# Side-chain choices in a minibinder for a DUF3024 protein

The target is a DUF3024 domain-containing protein from Flexivirga. Its binding site lies mostly on strands rich in aromatic and basic residues, with contributions from loops and an acidic stretch of helix.

Target sequence: MVWRRKIPETDVARLQRWCDSKVPPGARHEVRIEYHIRGAFVTLCESRPHWSGDGGWTHRKFFQLRYYEDERQWGLYYYKPYTDRWGRYARGGVHSGSMVQMLEEVDFNSGRIFSDRF

Starting minibinder, 89 residues: NSSVDPSDLLTMAKARLKSGERVEVELYGDAVEVMVGDRKVAEIPYPDEKARDEAVEILKENFEEIIRDVVKRLGFDPETIVSINLAVA

Co-folded model of the target and the binder:
Amino acid sequence: MVWRRKIPETDVARLQRWCDSKVPPGARHEVRIEYHIRGAFVTLCESRPHWSGDGGWTHRKFFQLRYYEDERQWGLYYYKPYTDRWGRYARGGVHSGSMVQMLEEVDFNSGRIFSDRF
Amino acid sequence: NSSVDPSDLLTMAKARLKSGERVEVELYGDAVEVMVGDRKVAEIPYPDEKARDEAVEILKENFEEIIRDVVKRLGFDPETIVSINLAVA
């Protein structure tokens, strides 16, 4: 294979399973965890039906993962809604690592930095 | 006048120091941000979209030289850099 992906397919598959695990099947009409890949950047959103009931969805930024191909590691970033920017996650001494490690940090949600709702 | 959202992250370079400190240069749609750990130490808006596009290409082509200079200007020792990475949208 001559083409190289910016991020590993196995990490994408794990992220998909993690997103699915956050929402019971019966709740998918009320909330979803979705991701968008743009090169080495993966942005996670919490999606909810629009309050108007028009069939649309709102997407609230949640966290961001950034892949450093040279180190084959992910960095984790939390969302700053007032500035529409990302802050670097470094709580508990965990700065970067595998997709598994980053998702474990999100699940722990130290200081509610990622979400009040999860 | 651009299809690029101001909050889009277009590219970034990161240096990790022996101390464990990280210095990052992040090119957003509307500005360059310089970070030390999770602290923003500089924000430099682009004068226009042409300057933005040029900055993105300059960082992509010269990221090692640029991040070393940023590290030095912030008062860190560039010789303590243990890794430099580029990430592109």

All structures and outcomes here are computed; none of these binders has been made or assayed. Each round compares one substitution with the current lead, initially the starting design.

## The arginine contacts and the aromatic patch

What does A89L do at the binder's C-terminus? It scores far below the current lead. Binder Ala89 rests against target Arg38 and Phe41, whereas the leucine variant cannot be placed reliably. The spot may have room for little more than a methyl group.

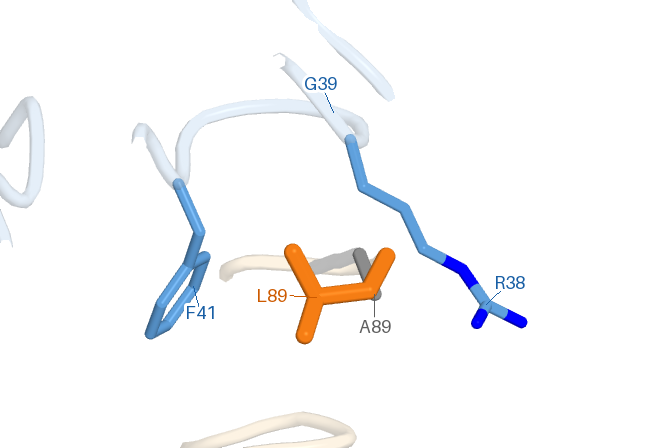
A89L beside target Arg38 and Phe41, with the old side chain gray, the new one orange and target residues blue. These views use one predicted model apiece and draw its polar contacts as dashes; the text counts only contacts that most of the models share.

How does E24L fare in the binder's second strand? It brings a large predicted loss. Binder Glu24 hydrogen-bonds to target Tyr77, which a leucine side chain cannot do. The variant's pose is uncertain, but the missing polar group is a plausible cause.

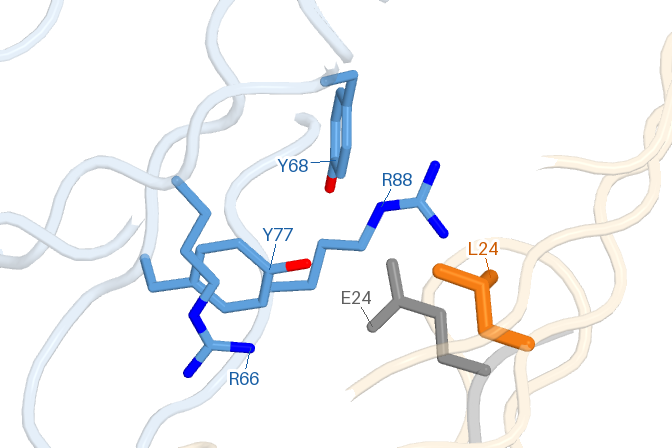
E24L with target Arg66, Tyr68, Tyr77 and Arg88.

What follows from E33G in the third strand? The variant is predicted to bind far more weakly. Binder Glu33 lies against target Arg85 and forms a salt bridge with it; with glycine, no dependable complex emerges. Removing the side chain eliminates that pairing and may also loosen the strand.

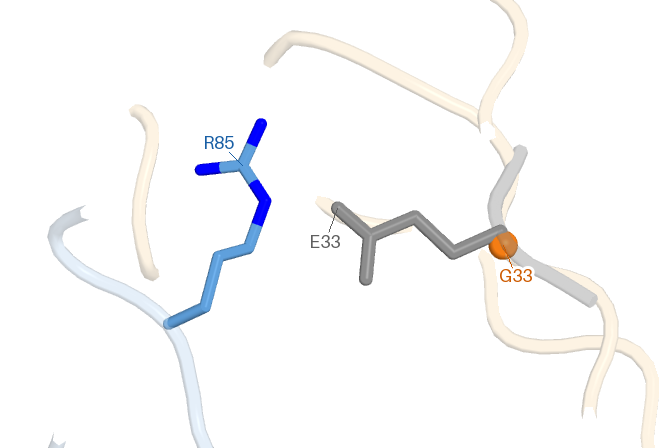
E33G beside target Arg85.

How does the terminal position respond to A89W? The predicted loss is large. Tryptophan puts a double ring where the binder's alanine meets target Arg38 and Phe41. Crowding is a reasonable guess, though there is no trustworthy pose to confirm it.

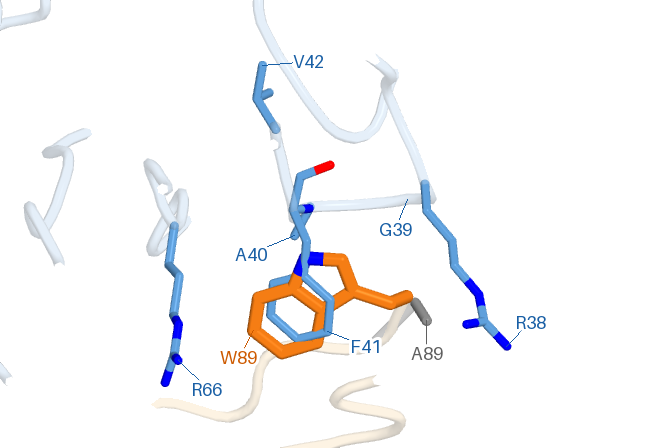
A89W overlaid on the current lead's pose, near target Arg38, Phe41 and Arg66.

What about D8Q, in the binder's opening loop? It scores far below the current lead. Binder Asp8 forms a salt bridge with target Arg38, and the glutamine variant has no well-defined placement. Glutamine is polar but neutral, suggesting that the charge matters.

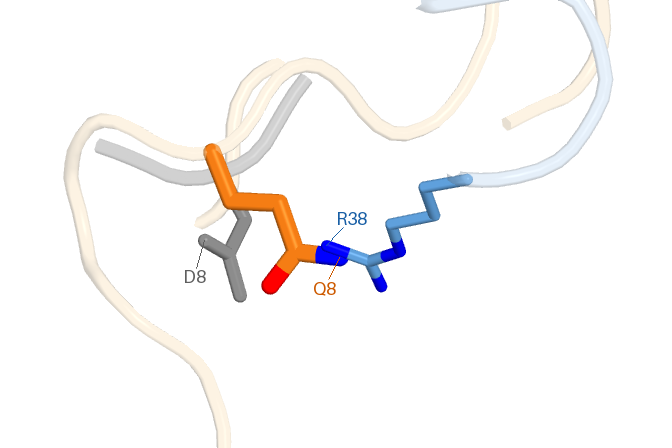
D8Q overlaid on the current lead's pose, beside target Arg38.

Where does M12Y, in the first strand, leave the design? It is predicted to bind much more weakly. Binder Met12 nestles among target Phe41, Arg66 and Tyr68, while the variant's pose is unresolved. A flexible chain may fit this surface where a rigid ring cannot.

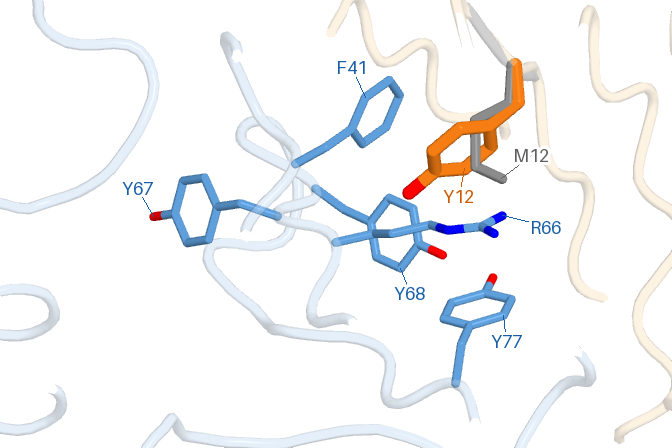
M12Y overlaid on the current lead's pose, with target Phe41, Arg66 and Tyr68.

What is the effect of I84N in the fifth strand? It gives a large predicted loss. Binder Ile84 only grazes target Asp70, and the variant cannot be positioned reliably, so contacts do not explain the result. Asparagine suits strands less well than isoleucine and might unsettle the binder's own fold.

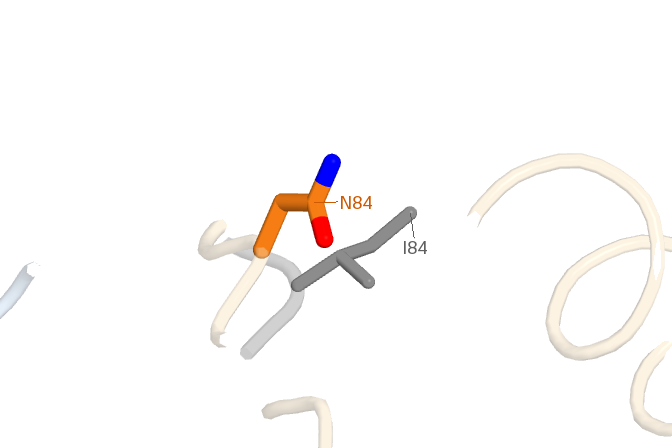
I84N overlaid on the current lead's pose, with no target residue near enough to draw.

How does the charge reversal E24K compare? It scores far below the current lead. Lysine replaces the binder carboxylate that hydrogen-bonds to target Tyr77, and the binding arrangement becomes uncertain. As with leucine, losing the acidic group is a likely cause.

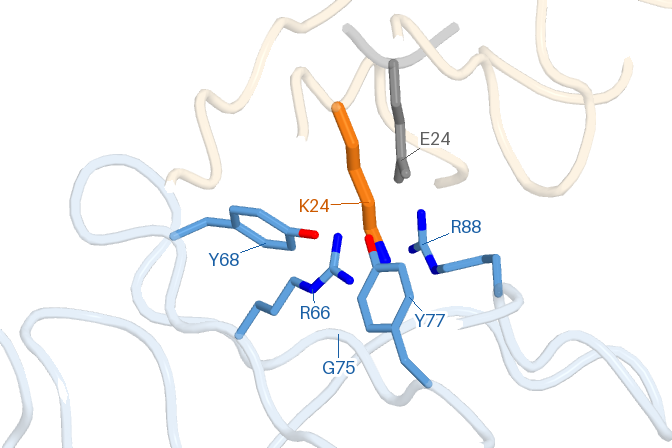
E24K overlaid on the current lead's pose, near target Arg66, Tyr77 and Arg88.

## Around target Tyr68 and Arg88

What happens with K14P in the first strand? It brings a large predicted gain and becomes the current lead. Binder Lys14 touches target Tyr68 and forms a salt bridge with target Glu71; proline keeps only the tyrosine contact. The contacts alone do not explain the gain. Proline often disrupts strands, but here its ring may hold the backbone in a useful shape while offering the tyrosine a nonpolar surface.

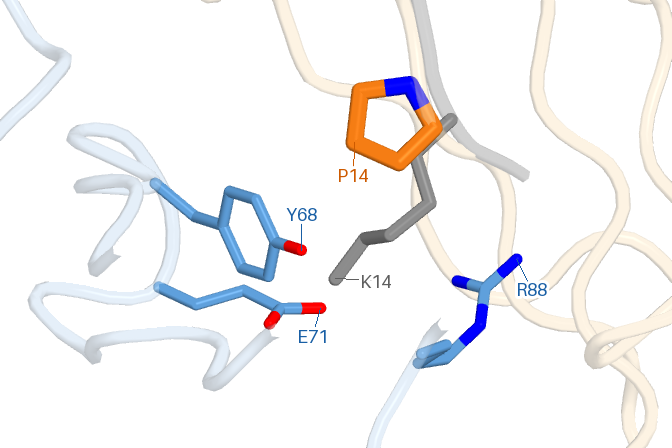
K14P with target Tyr68, Glu71 and Arg88.

With that proline in place, what does R22F do in the second strand? The variant is predicted to bind far more tightly, so the current lead now carries both substitutions. Binder Arg22 hydrogen-bonds to target Ser96 but presses against target Arg88, another positive charge. Phenylalanine lies against target Arg88 and His95, probably relieving the repulsion and giving the arginine an aromatic partner. Elsewhere, binder Arg16 trades its salt bridge with target Glu71 for contact with His95, and binder Ser7 loses its hydrogen bond to target Lys61.

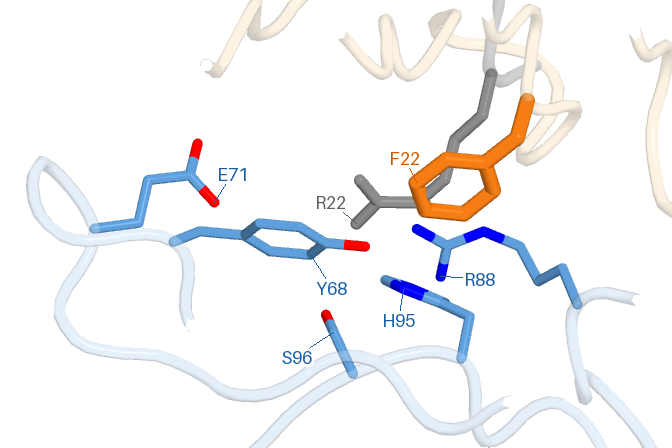
R22F with target Arg88, His95 and Ser96.

## Along the target strand from Asp84 to Arg88

How does the loop substitution D30A turn out? It is a large predicted loss. Binder Asp30 forms a salt bridge with target Arg85, while alanine makes no lasting contact. Binder Ser7 also parts from target Asp84. Taken with E33G, this suggests that Arg85 is best served by both acidic partners.

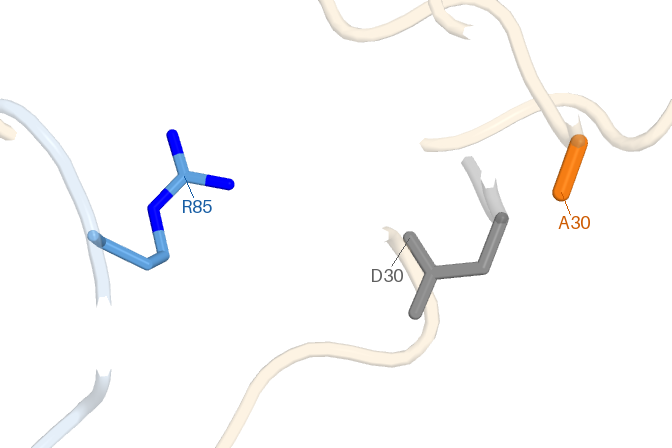
D30A beside target Arg85.

What comes of Y28W in the second strand? It scores below the current lead. Both rings lie against target Arg85 and Trp86, but binder Ser7 no longer fits closely against target Asp84. The larger ring gains no new partner and may shift the binder a little, though the cause is unclear.

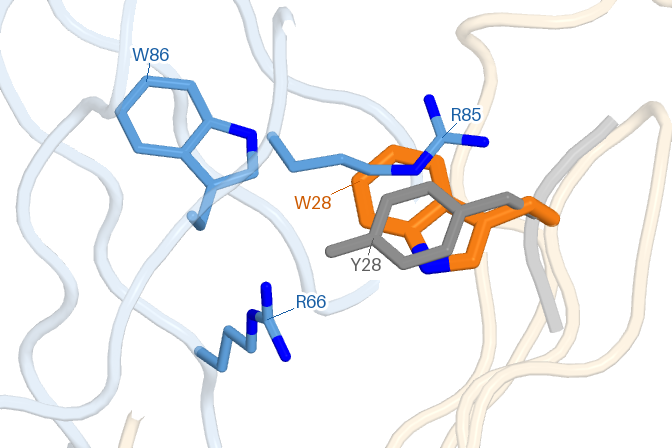
Y28W with target Arg66, Arg85 and Trp86.

What does E24F do to the current lead? The variant is predicted to bind much more weakly. In this lead, binder Glu24 touches target Tyr77 and Arg88, hydrogen-bonding to the first and forming a salt bridge with the second. Phenylalanine merely leans on Arg88. Binder Phe22 and Tyr28 also lose contact with target Arg88 and Trp86, respectively, so the disruption seems to spread.

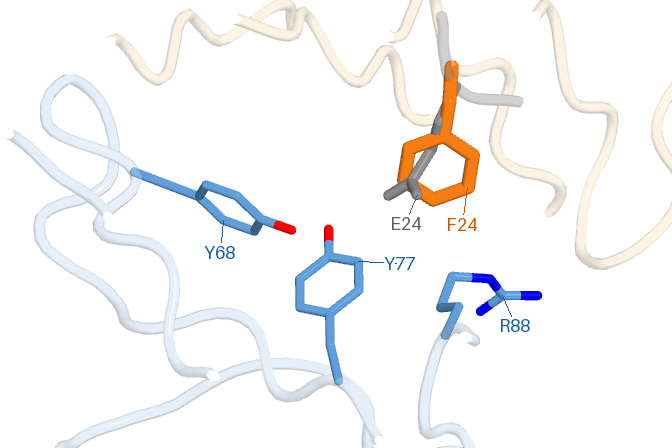
E24F with target Tyr68, Tyr77 and Arg88.

And E24Y, whose ring carries a hydroxyl? It too scores far below the current lead. Tyrosine touches target Arg88 but reproduces neither of the glutamate's polar bonds. Binder Tyr28 separates from target Trp86, and binder Ser83 loses its hydrogen bond to target Glu71. A new salt bridge between binder Asp38 and target Lys80 apparently cannot compensate.

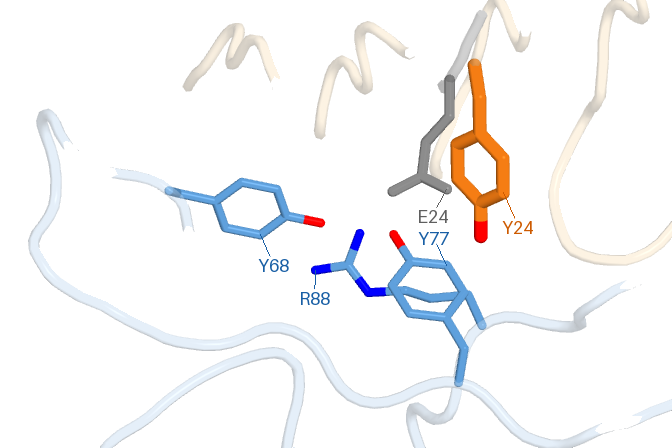
E24Y with target Tyr68, Tyr77 and Arg88.

## The binder's C-terminal loop

How does N85E affect the design? It scores about level with the current lead and is not kept. Binder Asn85 touches target Tyr68 and Glu71. Glutamate lies against target Tyr68 and Asp70 and hydrogen-bonds to the backbone of Asp70 and Glu71. Repulsion from those two acids may cancel the benefit of the new bonds.

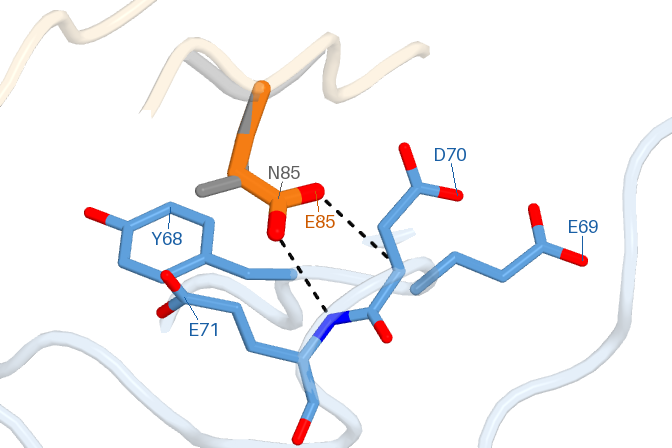
N85E with target Tyr68, Asp70 and Glu71.

What does A87L bring? Predicted binding is essentially unchanged, and the current lead stays. Binder Ala87 touches only target Phe41, while leucine also reaches target Ala40, Arg66, Tyr67 and Tyr68. Other contacts rearrange, with binder Arg16 moving from target His95 to Glu71, for example. Such shifts may offset the broader packing.

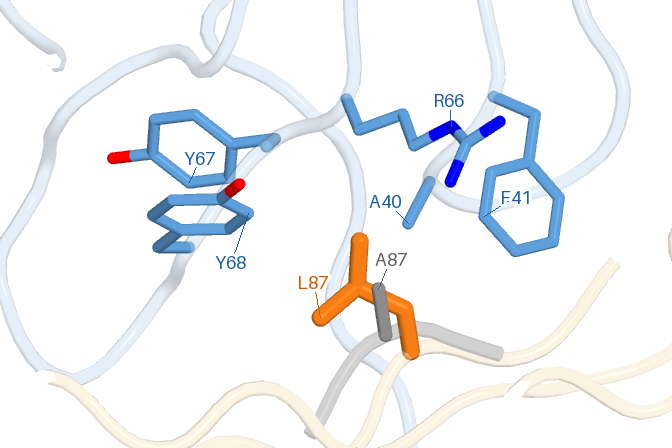
A87L with target Ala40, Phe41, Arg66, Tyr67 and Tyr68.

How does A89Y fare? It gives a large predicted loss. Tyrosine keeps the alanine's contacts with target Arg38 and Phe41 and adds a hydrogen bond to Arg38, so the contacts do not account for the drop. Alongside leucine and tryptophan, it suggests that bulk is costly here.

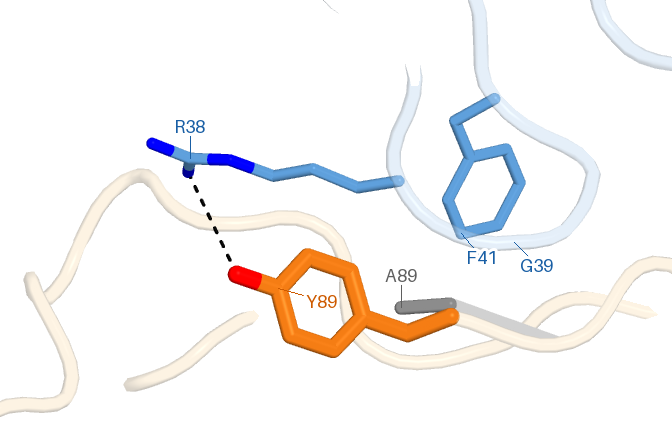
A89Y with target Arg38, Gly39 and Phe41.

## The whole interface

The best design of the series carries K14P and R22F and scores far above the starting design, with a confidently predicted interface.

Final sequence: NSSVDPSDLLTMAPARLKSGEFVEVELYGDAVEVMVGDRKVAEIPYPDEKARDEAVEILKENFEEIIRDVVKRLGFDPETIVSINLAVA

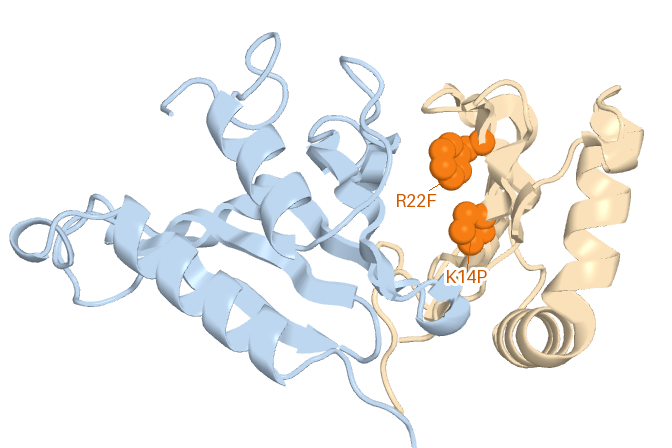
The final complex, with the target pale blue, the binder pale orange and the K14P and R22F side chains as orange spheres.

The predictions favor acidic side chains facing the target's arginines: binder Asp8 with Arg38, binder Asp30 and Glu33 with Arg85, and binder Glu24 with Arg88 and nearby Tyr77. Binder Glu26 pairs similarly with target Arg66, although no round tests it.

For packing, they favor proline at binder position 14 against target Tyr68, phenylalanine at 22 against target Arg88 and His95, methionine at 12, tyrosine at 28 and a small alanine at 89. Isoleucine is preferred to asparagine at binder position 84, while 85 tolerates glutamate and 87 tolerates leucine without clear gain. The predictions argue against removing the paired acids, placing positive charge beside target Arg88, or enlarging the side chains at binder positions 12, 28 and 89.